How does an antibody grip a surface where exposed hydrophobic side chains sit among carboxylates, histidines and loop backbone? It has to cover the greasy parts while giving a partner to each polar group it takes away from water. That was the problem posed by this glucose-subfamily IIA component of the Bacillota PTS system. The structures were computed, and computation alone judged whether a change raised, lowered or preserved binding.

The target sequence: MFGFGKKEKEIYAPVDGELIQINQVNDPVFSTKAMGEGFAIDPSNGKIFSPIKGTVTSIFPTKHAIGLVDKDGLEVLIHIGIDTVELAGEGFELLVAEGAKVKPSTPLVKVDLDYLAEKGKEATTMIVFPNLKEKKLSIHPGVVEAAATIGTLE

The starting antibody Fv: VH: QVQLVQSGAEVKKPGASVKVSCRASGYTPPYSLDSWVRQAPGQGLEWMGWINPYSGETDYSQKLQGRVTMTTDTSTNTVYMELRTLQSDDTAVYYCARLEYSESRLRKSHYMDVWGQGTTVTVSS VL: DVVMTQSPLSLPVTLGQPASISCRSSQSRNSKRGNNLLNWFQQGPGQSPRRLIYKLSKRDSGVPDRFSGSGSGTDFTLKISRVEAEDVGVYYCMQVIEGKGTFGGGTKVEIK

Structure prediction before any mutation:
């Protein structure tokens, strides 16, 4: 019987919205899992929180992607929107710096959803685990709220 | 740039298996996806599946699920496609193809598509 | 099971004239999520395929600007603004749905 040991890691919703499976993302790089296993949220607002307890390891200069690591070395990439690197940082306001310790209640970035829509960008936010190896991600699609538990890694 | 070199042509009897290799040479970016596509004589392209050449994660066509296995050997930059329980309608040219992409941390996404030369597999009694 | 239907199956064109190829997906609950997952491939006689268009409308590296892709929903179009002799071959659309690819049946472009 699984599901009750210290081996499971909880994953949290980084933003309010509709959680979907990664293979439903409108970008083949994510939907084919070329960037790793993960999930996505179609956000209902623009405040993005950390999906894990950990440390910020990288922030792209264009502010649309943030790398995290947890205490066990689990790598997490948050990619905000589709083709949003093309916005060159416009529409994003960083709330953390590289090296910051974060938890599910920690806001990372504010995203101007109206601006993304004006520029024709989908705001779908992907959470991927580039080096997940043998661990299995279990997530539950549907409407979610930031900081709520939405799945586990075992 | 990356080049994909496939193993040579094979002749097989019905019921046998074939394992086709696809070796990448040149730079291998961290985000790649290899596809296997086959083409029967005089027919169109048929997608067989994907494999992430780094992680080994796979996804197969529903038609071939249970008969196909794709694997990767990162030490040699080689992916393999094995098709089991061959029948005459598995006679085809088998292609590997790699989607390579990068996203500039400063500016833009870039995408590339590279194909192997194809491997003819003939299944006849 | 997704089916991609291309039309026409054969397209004889006059050199220098435009060409247009249609592709329709059988996905009955069409989603906006499918638009960026449409590709076009070209296969010349005796050659490996090559991708022309990815993410609905983006040209791959080295693809001439006479090629353009468009569409939405279940209906997609590849256009060649002025056909050149090197454009002969078979053209395939391919859609990715839930991580799985499906090719269309192909359209053979040939010079009259």
């Amino acid at each position: 019987m699984f599901g009750f040991g210290k081996k499971e890691k909880e994953i949290y919703a980084p933003v309010d919205g509709e959680l979907i499976q990664i293979n439903q993302v409108n970008d083949p790089v994510f939907s084919t899992k070329a960037m790793g296993e993960g999930f996505a949220i179609d956000p209902s607002n623009g405040k993005i929180f950390s999906p894990i307890k950990g440390t910020v390891t990288s922030i792209f200069p264009t502010k649309h992607a943030i790398g995290l690591v947890d205490k066990d070395g689990l790598e997490v990439l948050i990619h905000i929107g589709i083709d949003t690197v093309e916005l060159a940082g416009e529409g994003f306001e960083l709330l953390v710096a590289e090296g910051a310790k974060v938890k599910p209640s920690t806001p990372l970035v504010k995203v101007d959803l109206d601006y993304l829509a004006e520029k024709g960008k989908e705001a779908t936010t992907m959470i991927v685990f580039p080096n997940l190896k043998e661990k299995k991600l279990s997530i539950h699609p549907g409407v979610v709220e930031a900081a709520a538990t939405i799945g586990t890694l075992e | 740039q990356v080049q994909l070199v496939q193993s040579g042509a094979e002749v097989k009897k019905p019921g046998a298996s074939v394992k086709v290799s696809c070796r990448a040479s040149g730079y291998t970016p961290p985000y790649s996806l290899d596809s296997w596509v086959r083409q029967a004589p005089g027919q169109g392209l048929e997608w067989m599946g994907w494999i992430n050449p780094y992680s080994g994660e796979t996804d197969y066509s529903q038609k071939l699920q249970g008969r196909v296995t794709m694997t990767t050997d990162t030490s040699t930059n080689t992916v393999y496609m094995e098709l089991r329980t061959l029948q005459s309608d598995d006679t085809a040219v088998y292609y590997c193809a790699r989607l390579e992409y990068s996203e500039s941390r400063l500016r833009k996404s870039h995408y590339m598509d590279v194909w192997g030369q194809g491997t003819t597999v003939t299944v006849s009694s | 099971d997704v089916v991609m239907t291309q039309s026409p199956l054969s397209l004889p064109v006059t050199l220098g004239q435009p060409a247009s190829i249609s592709c329709r997906s059988s996905q009955s609950r069409n989603s906006k999520r499918g638009n960026n997952l449409l590709n076009w491939f070209q296969q010349g006689p005796g050659q490996s395929p090559r991708r022309l268009i990815y993410k609905l409308s983006k040209r791959d590296s080295g693809v001439p600007d006479r090629f353009s892709g468009s569409g939405s929903g279940t209906d997609f179009t590849l256009k060649i603004s002025r056909v050149e002799a090197e454009d002969v071959g078979v053209y395939y659309c391919m859609q990715v749905i839930e991580g799985k690819g499906t090719f269309g049946g192909g359209t053979k472009v040939e010079i009259k």

I number each chain sequentially, without an antibody scheme. Residues marked HC or LC belong to the binder's heavy or light chain, and unmarked ones belong to the target. Each round was compared with the parent, the best design up to that point.

Round one changed HC Glu103 to Leu and LC Asn36 to Tyr. The CDR-H3 glutamate had hydrogen-bonded to His64 and His79 and leaned on Val85, while the CDR-L1 asparagine had hydrogen-bonded to Asn26. My guess, from the prediction, is that this pair greatly weakened binding. No reliable complex emerged. Leucine cannot accept hydrogen bonds and tyrosine is much bulkier than asparagine, so either could have been responsible.

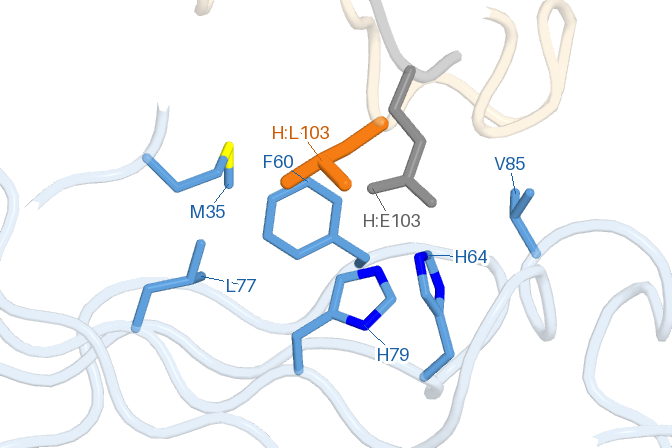
HC Glu103 to Leu near His64, His79 and Val85, with the old side chain gray, the new one orange and target residues blue. In every panel, a dashed line is a polar contact in that particular model; some don't hold up in repeat predictions, and the text doesn't count them.

Round two changed HC Ser55 to Thr, in CDR-H2, and HC Ser109 to Ala, in CDR-H3. The first serine had no lasting contact, and the second grazed Asp83 and Val85. There was reason to expect stronger binding, and this became the parent. The threonine brushed Pro130 and Leu132, and the alanine brushed Val85. A little more nonpolar character may have suited those neighbors, though neither replacement was tested alone.

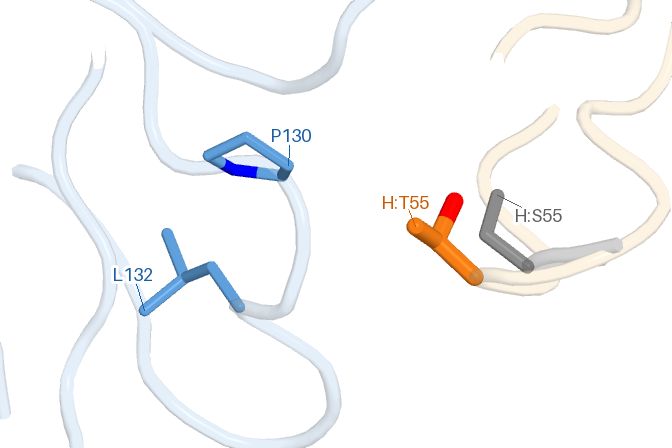
HC Ser55 to Thr beside Pro130 and Leu132.

Round three changed LC Lys32 to Arg and LC Glu98 to Asn. The lysine had no steady partner, and the CDR-L3 glutamate lightly touched Asn23 and Gln24. The predicted consequence for complex formation was a loss. Both positions kept much the same contacts, but LC Asn36 lost its backbone hydrogen bond to Asn26, suggesting an indirect disturbance of CDR-L1.

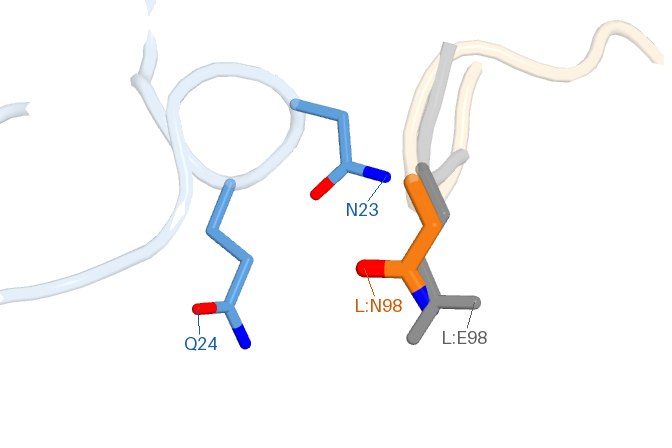
LC Glu98 to Asn beside Asn23 and Gln24.

Round four changed HC Tyr101 to Met and HC Leu106 to Lys, both in CDR-H3. The tyrosine had rested against Val29 and Met35, while the leucine had no regular contact. Per the model, the pair probably lowered affinity sharply. The binder could not be placed with confidence. Flexible methionine may be a poor substitute for a broad ring on that hydrophobic patch, but the new charge could also have mattered.

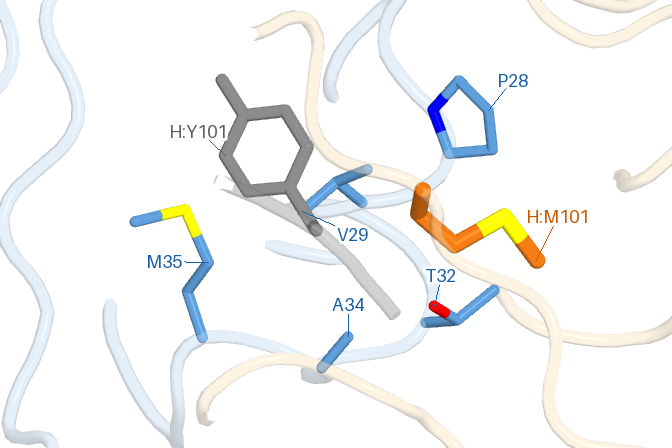
HC Tyr101 to Met near Val29 and Met35, with the variant laid onto the earlier design's pose.

Round five made a single replacement, LC Asn36 to Gly. The asparagine had packed against Asn26 and hydrogen-bonded to it through both backbone and side chain. My reading of the prediction is that binding weakened. Glycine kept the backbone bond but lost the packing and the bond to the target's backbone. I infer that the small amide side chain itself contributed.

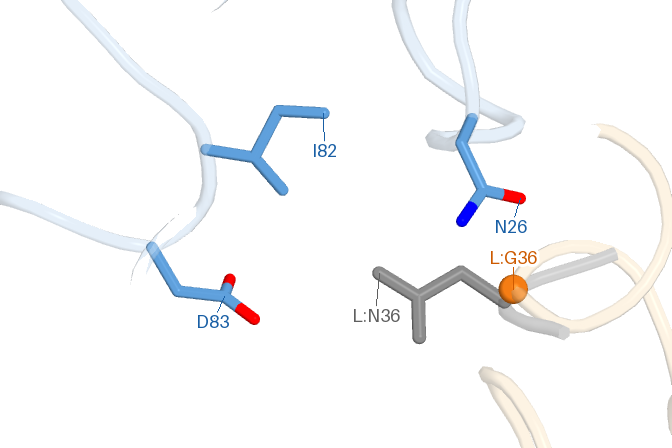
LC Asn36 to Gly near Asn26, Ile82 and Asp83.

Round six changed HC Tyr31 to Val, HC Tyr101 to Ile and LC Lys32 to Asn. Both tyrosines had lain against Met35, the second also covering Val29, and the lysine had no steady contact. Binding was expected to be much weaker, and no dependable pose was found. Again a hydrophobic side chain had replaced the ring of HC Tyr101, hinting that shape mattered, although the accompanying replacements clouded the inference.

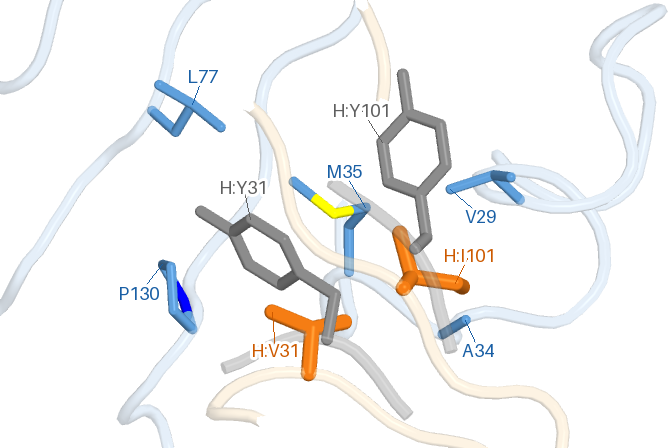
HC Tyr31 to Val and HC Tyr101 to Ile near Val29, Ala34 and Met35.

Round seven changed HC Tyr54 to Ala, HC Lys108 to Ile and LC Asn36 to Glu. The tyrosine had packed against Asn131 and Lys133, the lysine had skimmed Val85, and the asparagine had held Asn26. For complex formation, the computed result was a large loss, with no trustworthy placement. Glutamate lacks the amide's hydrogen-bond donor and would bring negative charge near Asp83, one plausible cause among several.

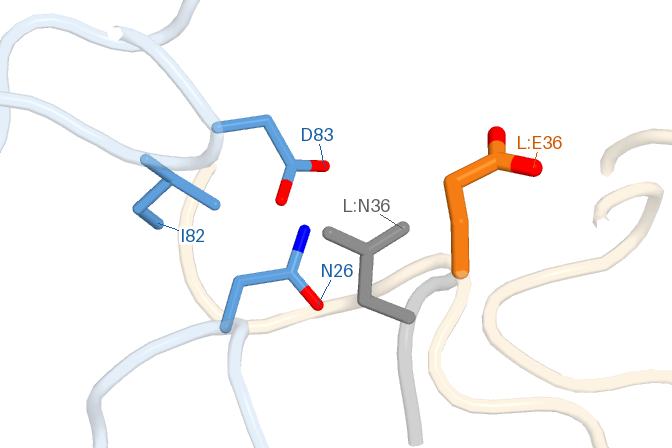
LC Asn36 to Glu near Asn26, Ile82 and Asp83.

Round eight changed HC Tyr31 to Gly, HC Tyr54 to Arg and LC Gly34 to Asn. The tyrosines had rested on Met35 and on Asn131 and Lys133, respectively, and the glycine had grazed Asn26. According to the model, the combination probably boosted affinity, and it became the parent. HC Gly31 formed a backbone-to-backbone hydrogen bond with Ala34, and HC Glu103 gained packing against His79. The arginine found no steady partner, and LC Asn34 only brushed Asn26. Shedding bulk may have let CDR-H1 approach more closely, but the credit belonged to the set.

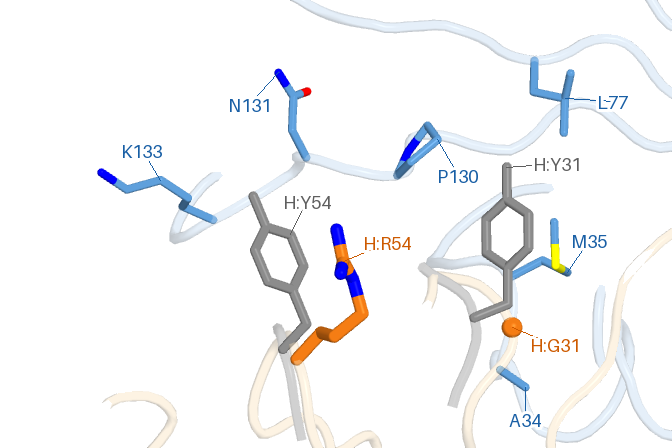
HC Tyr31 to Gly and HC Tyr54 to Arg near Ala34, Met35, Asn131 and Lys133.

Round nine changed HC Glu103 to Asp and LC Gly99 to Asn. The glutamate had engaged His64, His79 and Val85, while the glycine had lightly touched Asn23, Ser31 and Thr32. My guess, following the calculation, is that binding weakened greatly. The pose shifted and the aspartate had no lasting contact. LC Asn99 hydrogen-bonded to Ser31 and packed on Thr32, and LC Arg33 reached the Gln24 backbone, but the heavy chain lost interactions with Lys33 and Ala34. Aspartate, one methylene shorter, may have fallen short of the histidines, or the asparagine may have displaced the binder.

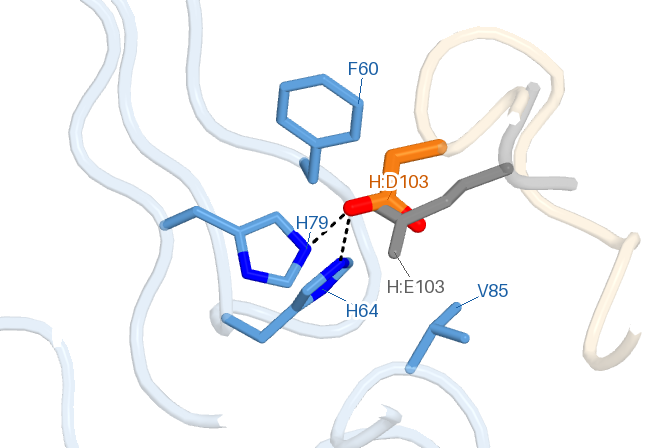
HC Glu103 to Asp near Phe60, His64, His79 and Val85.

Round ten changed HC Arg107 to Trp, LC Lys55 to Asn and LC Glu98 to Asn. The arginine had lain against Ala88, the CDR-L2 lysine had formed salt bridges with Asp27 and Asp83, and the glutamate had hydrogen-bonded to Gln24. There was reason to expect far weaker binding. No convincing complex was obtained. Removing a positive charge from between carboxylates seemed a likely cost, though the bulky indole and the other replacement could have added to it.

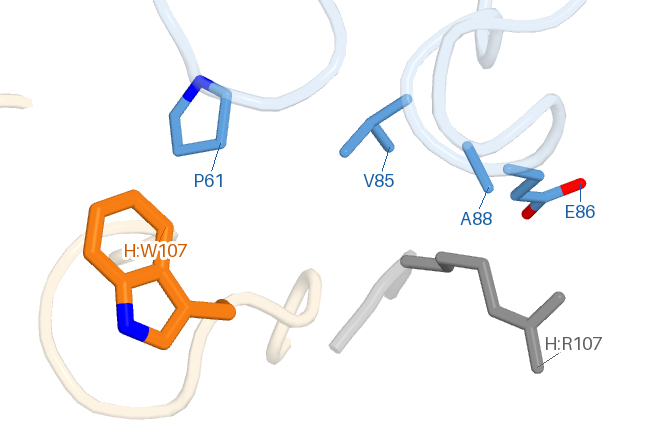
HC Arg107 to Trp near Val85, Glu86 and Ala88, with the variant laid onto the earlier design's pose.

Round eleven changed only LC Arg29 to Ser, at a CDR-L1 position with no steady target contact. The modelled consequence for the complex was a loss. Serine made no lasting contact either, and HC Glu57 gained packing against Lys33. The contacts did not explain this result.

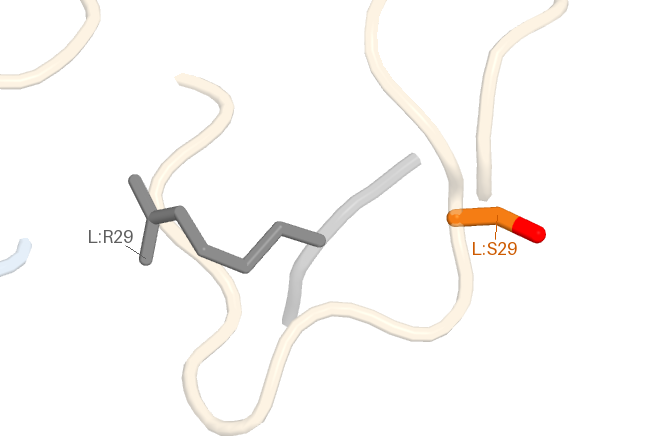
LC Arg29 to Ser, with the old binder laid onto the new pose and no target residue close enough to draw.

Round twelve changed HC Ser32 to Asp and LC Arg33 to Ser. The serine had grazed Ala34, and the arginine had made a salt bridge with Asp42 and a backbone hydrogen bond to Asn26. Per the model, affinity probably fell steeply, and the binding mode was left uncertain. Both replacements made the binder more negative, which may have suited this carboxylate-rich site poorly.

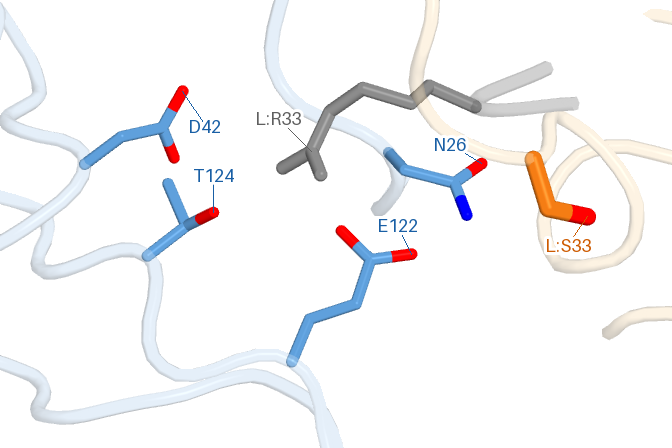
LC Arg33 to Ser near Asn26, Asp42, Glu122 and Thr124.

Round thirteen changed HC Asn52 to Gln, HC Tyr101 to Gly and LC Lys55 to Arg. These had, respectively, hydrogen-bonded to the backbone of Lys33 and Ala34, covered Val29 and Met35, and paired with Asp27 and Asp83. I would guess from the prediction that binding became much weaker. No credible pose remained. Arginine preserved the charge and glutamine the amide, but both altered the geometry, and glycine removed the ring entirely, so the blame could not be divided.

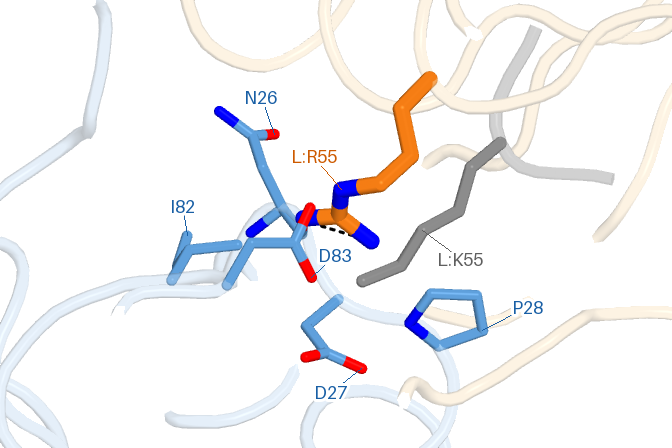
LC Lys55 to Arg near Asp27, Pro28 and Asp83.

Round fourteen changed HC Thr55 to Ile, HC Arg107 to Phe and LC Lys55 to Leu. The threonine had brushed Pro130, the arginine had rested on Ala88, and the lysine had bridged Asp27 and Asp83. Binding was again expected to be far weaker, without a reliable placement. Leucine offers those aspartates no partner, which may have contributed, as may the added hydrophobic bulk elsewhere.

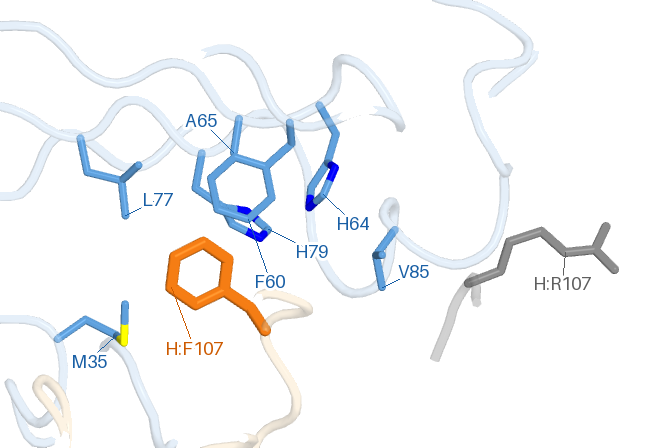
HC Arg107 to Phe near Phe60, His64, His79 and Val85, with the variant laid onto the earlier design's pose.

Round fifteen changed HC Arg107 to Gly alone, removing the side chain that had packed against Ala88. The predicted consequence for complex formation was a gain, and the replacement was kept. Glycine just touched Thr62 and Val85, and HC Glu57 gained packing against Lys33. Perhaps CDR-H3 settled more easily without a large side chain here, which would also fit the rounds with tryptophan and phenylalanine, although those carried other replacements.

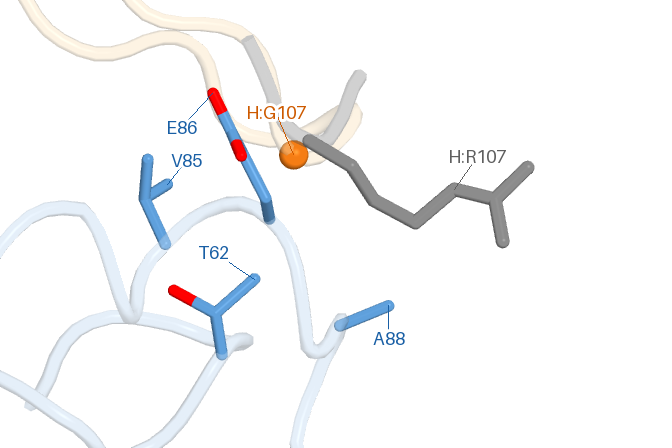
HC Arg107 to Gly near Thr62, Val85, Glu86 and Ala88.

That design was the best overall, with a confidently modelled interface and predicted binding far stronger than at the start. It carried HC Tyr31 to Gly, HC Tyr54 to Arg, HC Ser55 to Thr, HC Arg107 to Gly, HC Ser109 to Ala and LC Gly34 to Asn.

Its sequence: VH: QVQLVQSGAEVKKPGASVKVSCRASGYTPPGSLDSWVRQAPGQGLEWMGWINPRTGETDYSQKLQGRVTMTTDTSTNTVYMELRTLQSDDTAVYYCARLEYSESRLGKAHYMDVWGQGTTVTVSS VL: DVVMTQSPLSLPVTLGQPASISCRSSQSRNSKRNNNLLNWFQQGPGQSPRRLIYKLSKRDSGVPDRFSGSGSGTDFTLKISRVEAEDVGVYYCMQVIEGKGTFGGGTKVEIK

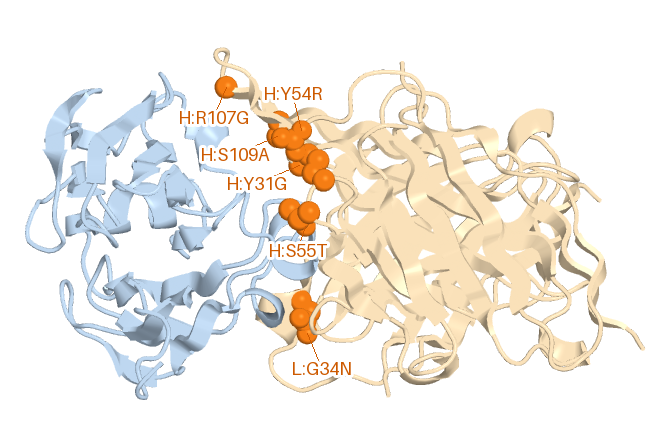
The whole final complex, with the target pale blue, the binder pale orange and side chains that differ from the start as orange spheres.

So what did this target want? The predictions favored a small amide at LC Asn36 against Asn26, a long carboxylate at HC Glu103 for His64 and His79, an aromatic ring at HC Tyr101 over Val29, and lysine at LC Lys55 between Asp27 and Asp83. Of these, only the asparagine was tested alone. Around them, HC Leu33 and HC Trp50 covered Thr32, HC Tyr111 shared Val29, HC Asn52 and HC Glu57 held Lys33, and LC Lys58 paired with Glu86.

At the edges, the predictions favored less bulk, most clearly with HC Gly107 and, as part of a set, HC Gly31. They argued against shortening the glutamate, trading away the central ring, or stripping positive charge from LC Lys55, LC Arg33 or even LC Arg29, which had no steady contact with the target.